Side-chain recognition between a minibinder and an epoxide hydrolase domain protein

The target is a limonene-1,2-epoxide hydrolase domain-containing protein from Actinomycetes: MIIHPGAEPQNDAERAVVGFLDDWGPGGWPHMRDCYDRWMTDDVSWENTGSPATKGKHAAMDFLTTLHDTLDMEYCTAELLNIASRGNTVLTERIDRVHTADGSVAIEIPIMGTFVVEDGKIARYADYNADSPIRERFPRHHH

The starting design is a 64-residue minibinder: MTVAEFVAQLERLMPPEQRERFLRRNEDVLGREPVTPEEREAQRRLIERAMAVALFLARIFRLR

Predicted starting complex, target first:
Amino acid sequence: MIIHPGAEPQNDAERAVVGFLDDWGPGGWPHMRDCYDRWMTDDVSWENTGSPATKGKHAAMDFLTTLHDTLDMEYCTAELLNIASRGNTVLTERIDRVHTADGSVAIEIPIMGTFVVEDGKIARYADYNADSPIRERFPRHHH
Amino acid sequence: MTVAEFVAQLERLMPPEQRERFLRRNEDVLGREPVTPEEREAQRRLIERAMAVALFLARIFRLR
């Protein structure tokens, strides 16, 4: 996991989120699947922009397994640009990378993510990827 | 949603390679008519989950 200067976790809630993100890889697919089991509460919600939220740990792990089945995703890594919190709510600015079995990066996804931590585990995991073709709609003015 | 309707949605939302990989790995649930209430529910849950993933992937592949 890459942590930018100034994005080091400063409290237990932030440390739980960083621990979860760091545990995604590079240990391979069984390790990443089990990471969700280790770090999530039984009633967790996992939200991804454009899709209905999952309800419960097993639904989240099934969604992750479906991503593994459709993408050639062996594991993920996170690059943490910023982290902040208020109580048990943690906000992150990240770049997530999907890795294939040989470790190469298939997909980079810039993400703003919100987490709620309960007893050192993730109770809410909400990723917002603003897929905006803003550059295509608002081209640069330079010629 | 029927299996036929679901496959049509995957053709719209998912690139061919990812669609074929998913369908191959789930042929046991999708490739035969469910006869028990448990089999029908398993198929319904798989279709619901796969539609959620397909919508997510449609956004991700637009970014690339």

The site centers on a target helix that presents nonpolar F63, L67 and L71 among polar D62, T66, D69 and T70. Strands contribute N48, I107 and I109, and loops supply T49 to P52 and N129 to S132. The binder lays its second helix against the target helix, while its third reaches across helix, strands and loops.

All structures and outcomes here are computed predictions, with no laboratory measurement behind them. Each step is compared with the parent, the best design up to that point.

Step 1 changes V to W at position 53 and R to S at position 59, both in the binder's third helix. In the prediction, this looks like a setback. In the parent, V53 rests on target F63 and T66, and R59 hydrogen-bonds to the target backbone at T49 and N129. The variant cannot be placed reliably, so crowding by tryptophan and loss of arginine's reach are only possible causes.

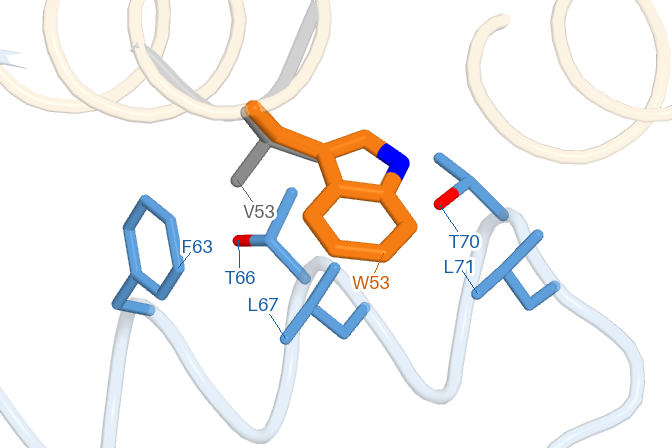
V to W at position 53, overlaid on the parent's pose near target F63 and T66, with the old side chain gray, the new one orange and target residues blue. Here and below, any dashes link polar atoms that lie close in one sampled model; the text goes by what most predictions agree on, which may be fewer bonds.

Step 2 changes R to H at position 59 and I to L at position 60. With these mutations, binding is expected to improve. Histidine stays against target T49 without arginine's hydrogen bonds, and leucine takes over the contact with target I109. Binder N26 gains a hydrogen bond to target D69, but other contacts lapse, leaving no clear explanation. Both mutations carry forward.

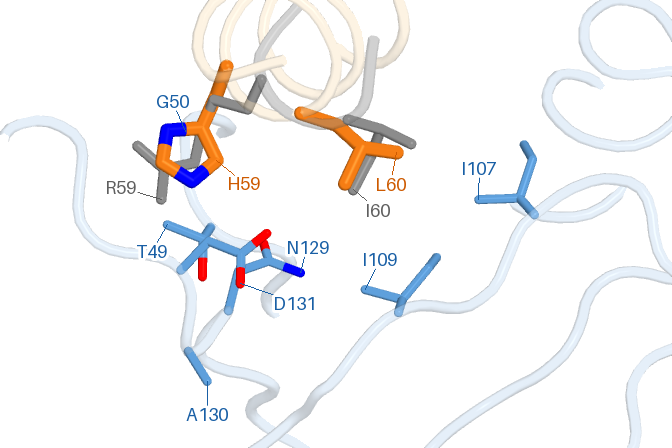
R to H at position 59 and I to L at position 60, with target T49, I109 and N129.

Step 3 changes L to E at position 55 and L back to I at position 60. Predicted affinity goes down, and the parent stands. Either residue at 55 only grazes target G50, and either at 60 meets target I109. Binder A52, however, loses its backbone hydrogen bond to target S51 and its contact with F63, suggesting a less well seated helix.

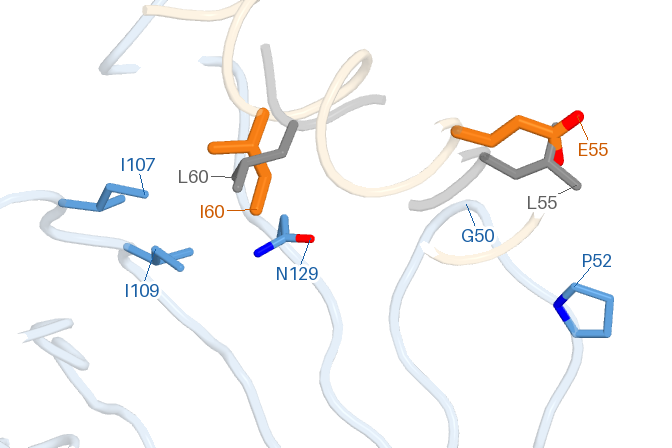
L to E at position 55 and L to I at position 60, with target G50, P52 and I109.

Step 4 changes R to K at position 21, in the second helix, and F to N at position 56, in the third. The result is a large loss of predicted affinity. The parent's R21 forms a salt bridge with target D72 and bonds to the backbone of D69, while F56 lies against target N48 and L67. No dependable pose emerges, but small, polar asparagine is plausibly a poor substitute for the ring.

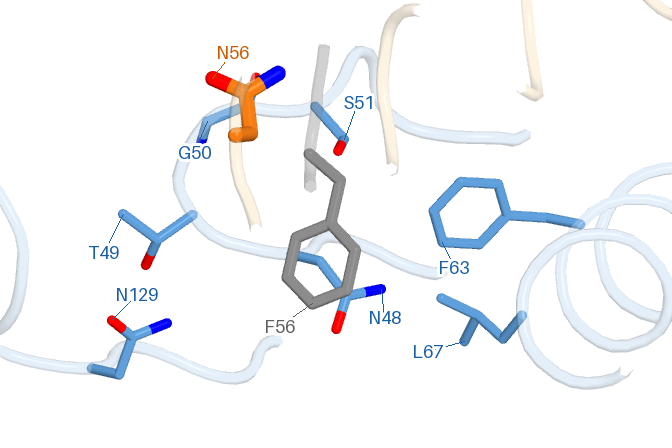
F to N at position 56, with target N48, F63 and L67.

Step 5 changes A to G at position 50 and R to G at position 62. Grafting these onto the parent tightens its modelled grip. Position 50 gives up a marginal touch on target T66. At the end of the third helix, G62 makes a backbone hydrogen bond to target R135, where arginine had no lasting partner. Glycine's flexibility may permit that bond, although contacts also change around target D69 and T70. Both mutations are kept.

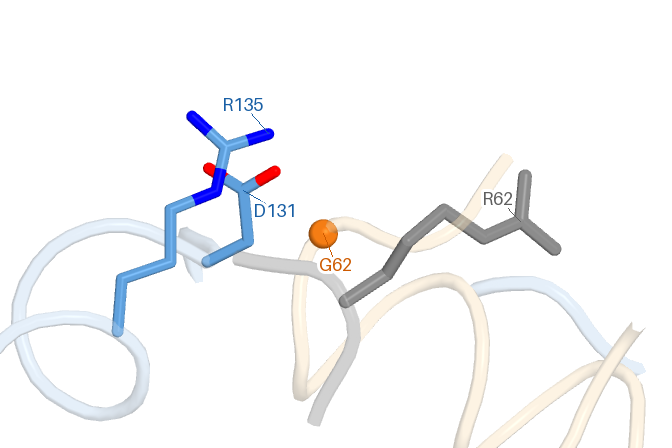
R to G at position 62, with target D131 and R135.

Step 6 changes A to Q at position 52, F to Y at position 56, L to K at position 60 and L to S at position 63. The variant looks much worse in the prediction and is set aside. Q52 adds a hydrogen bond to the backbone of target P52, Y56 adds contact with target F63, and S63 stays free. K60 reaches target I109, I111 and N129. A charge among those isoleucines may cost more than the added contacts return, though lysine's effect is not isolated.

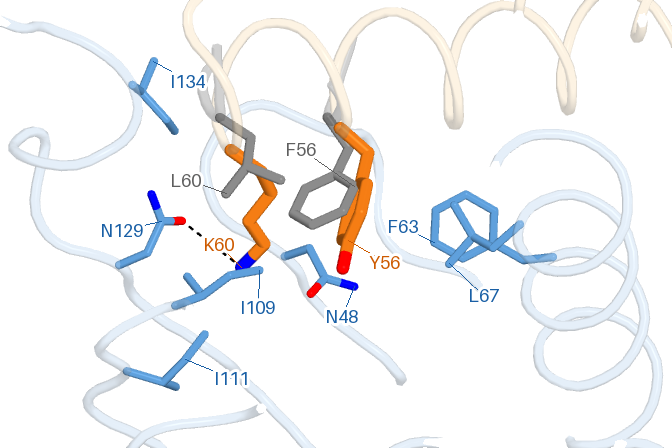
F to Y at position 56 and L to K at position 60, with target F63, L67, I109 and I111.

Step 7 changes R to T at position 25 and R to N at position 49. So mutated, the binder is predicted to bind better. T25 still touches target D69, without the salt bridge. N49 retains arginine's contact with target D62 and hydrogen bond to T66, and adds bonds to the target backbone at D62 and F63. A short amide seems well matched to this stretch of helix. Both mutations enter the parent.

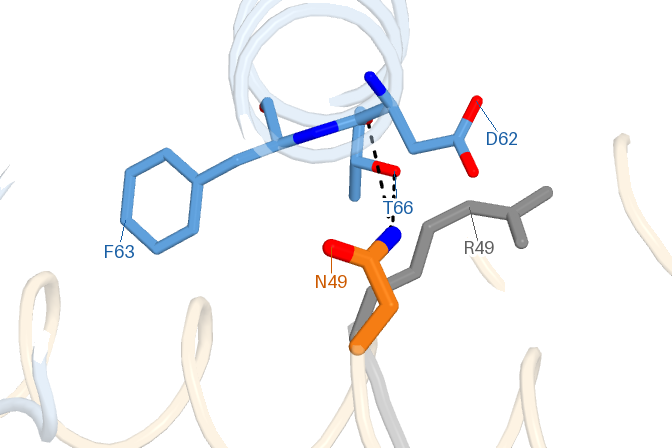
R to N at position 49, with target D62, F63 and T66.

Step 8 changes R to M at position 21, N to Y at position 49, L to G at position 60 and R to M at position 64. Computed affinity falls sharply, and none is kept. The variant has no trustworthy pose. R64 only brushes the target in the parent, so likelier causes are removal of the salt bridge to target D72, the amide at 49 and the leucine covering target I109 and I134.

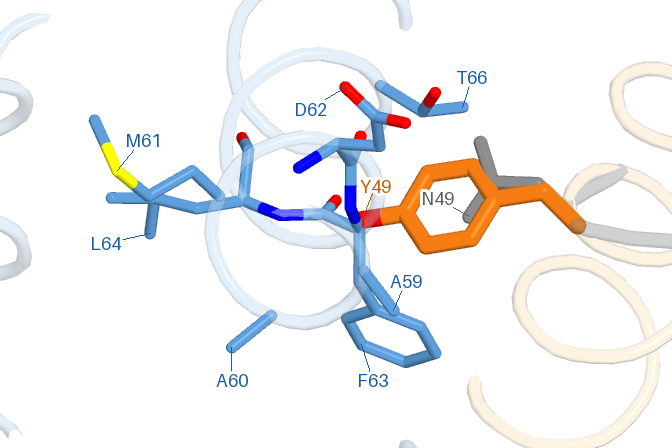
N to Y at position 49, overlaid on the parent's pose near target D62, F63 and T66.

Step 9 changes F to L at position 56 and L to Y at position 57. The predicted loss of affinity is large, and the parent stays. Its F56 contacts target N48, F63 and L67, and its L57 contacts target L71. The variant's placement is uncertain, but the result suggests that this patch selects for shape as well as nonpolar character.

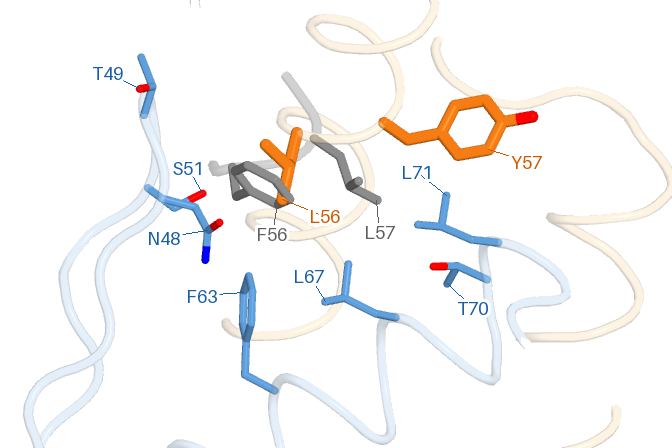
F to L at position 56 and L to Y at position 57, with target N48, F63, L67 and L71.

Step 10 changes R to Y at position 21, A to S at position 52, V to S at position 53 and G to H at position 62. Together they greatly loosen the modelled grip and are discarded. No reliable pose results. Two serines replace nonpolar groups that lay against target F63, and tyrosine cannot form the salt bridge to target D72. The backbone bond from G62, by now to target R140, may also suffer.

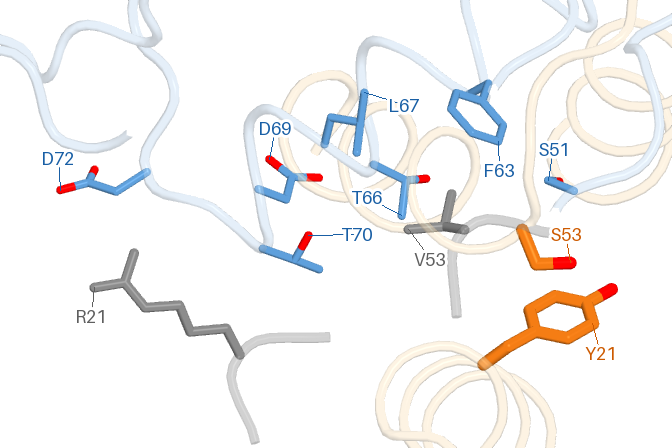
R to Y at position 21 and V to S at position 53, overlaid on the parent's pose near target F63, T66 and D72.

Step 11 changes L to W at position 57 and H to T at position 59. By prediction this is a move backward, and the parent remains. W57 keeps the contact with target L71 and adds a hydrogen bond to T70. T59 touches target T49 and G50 but lacks the bond that histidine makes in this parent to the backbone of target N129. Binder R21 and T25 also lose contacts, so the local gains may come at the second helix's expense.

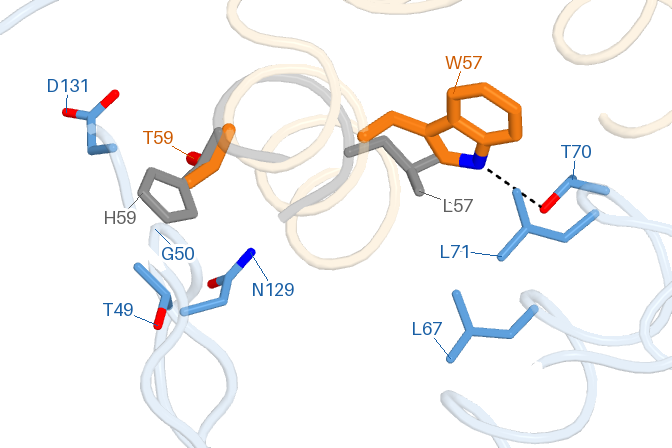
L to W at position 57 and H to T at position 59, with target T49, T70, L71 and N129.

Step 12 changes A to L at position 52, H to Q at position 59, F to L at position 61 and G to Q at position 62. With these in place, stronger binding is expected. L52 preserves the backbone bond to target S51 and the contact with F63, and also reaches target P52. Q59 hydrogen-bonds to target N129 and the backbone of T49, linking two loops. These gains may outweigh the loss of F61's broad nonpolar contact and G62's backbone bond. All four mutations carry forward.

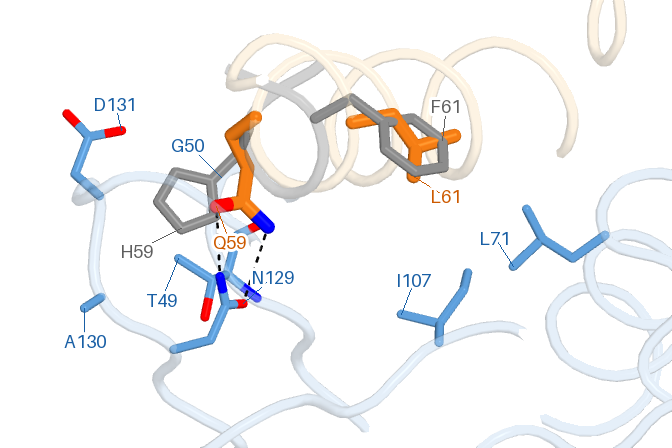
H to Q at position 59 and F to L at position 61, with target T49, L71, I107 and N129.

Step 13 changes N to A at position 49 and L to R at position 63, in the binder's tail. Predicted affinity drops steeply, and neither is retained. The pose is unresolved, but alanine cannot reproduce the amide's bonds to the target helix, and arginine replaces a leucine that rested on target S132. Either could contribute.

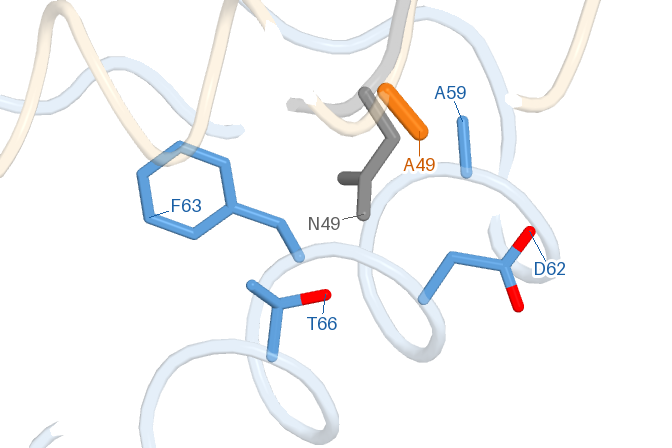
N to A at position 49, overlaid on the parent's pose near target D62, F63 and T66.

Step 14 changes L to A at position 52 and L to P at position 55. The variant shows a large loss of computed affinity and is dropped. Between them, the parent's leucines cover target S51, P52 and F63. There is no credible pose to inspect, but proline lacks a backbone NH and may disrupt the third helix.

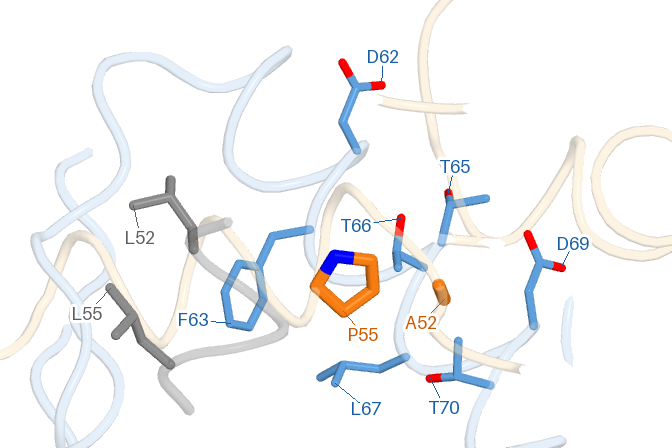
L to A at position 52 and L to P at position 55, overlaid on the parent's pose with target F63, T66 and L67.

Step 15 changes L to S at position 52 and L to T at position 55. Placing these on the parent weakens its predicted hold greatly, so neither is adopted. The binder shifts, neither new residue keeps a stable contact, and the second helix loses contacts with target T70 and L71. The leucines appear to help set the binder's position.

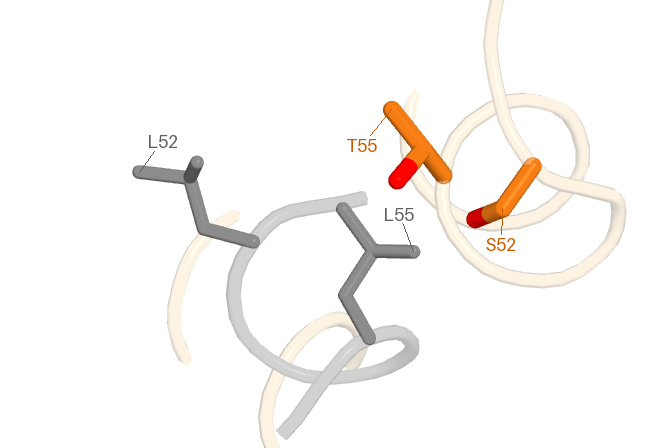
L to S at position 52 and L to T at position 55, with the parent overlaid on the variant's pose.

Step 16 changes N to A at position 49 and L to A at position 52. In the prediction this looks like a major setback, and the parent is retained. The alanines still touch target D62 and F63, respectively, but the hydrogen bonds from both positions disappear, as does the contact with target P52. Binder Q59 also loses its bond to target T49. Contact alone seems a poor replacement for these interactions.

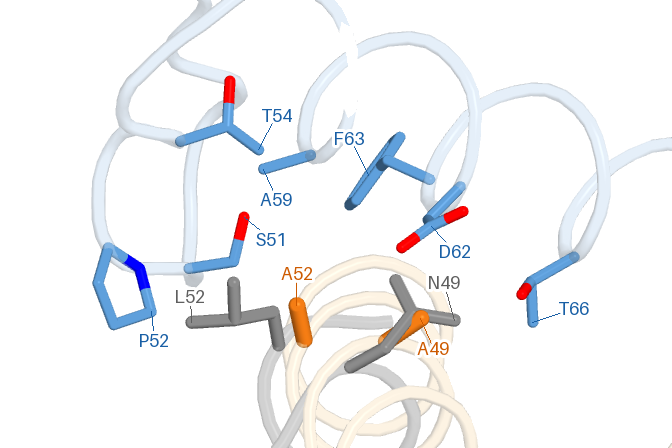
N to A at position 49 and L to A at position 52, with target S51, P52, D62, F63 and T66.

The best design is the product of step 12, built on steps 2, 5 and 7. It ranks far above the start, and its interface is predicted with confidence: MTVAEFVAQLERLMPPEQRERFLRTNEDVLGREPVTPEEREAQRRLIENGMLVALFLAQLLQLR

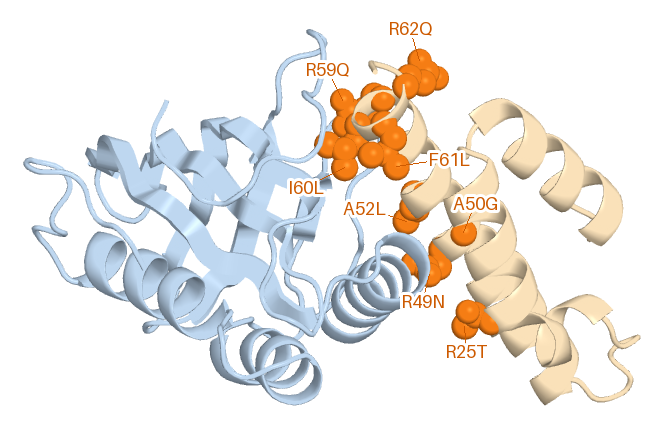
The final complex, with the target pale blue, the binder pale orange and side chains that differ from the start as orange spheres.

Against this target, the predictions favor a nonpolar face on the binder's third helix: L52, V53 and F56 around target F63, L55 on target S51, L57 on target L71, and an aliphatic residue such as leucine at 60 on target I109. Amides flank that face, with N49 bonding to the target helix and Q59 linking target T49 and N129. On the second helix, R21 pairs with target D72, while Q18 and F22 cover target T70. Because the mutations come in groups, these individual preferences are inferences. The predictions disfavor small polar residues or charges on the nonpolar face, large aromatics at 53 or 57, replacement of F56, proline within the helix, and side chains at 49 or 59 too short to reach their hydrogen-bonding partners.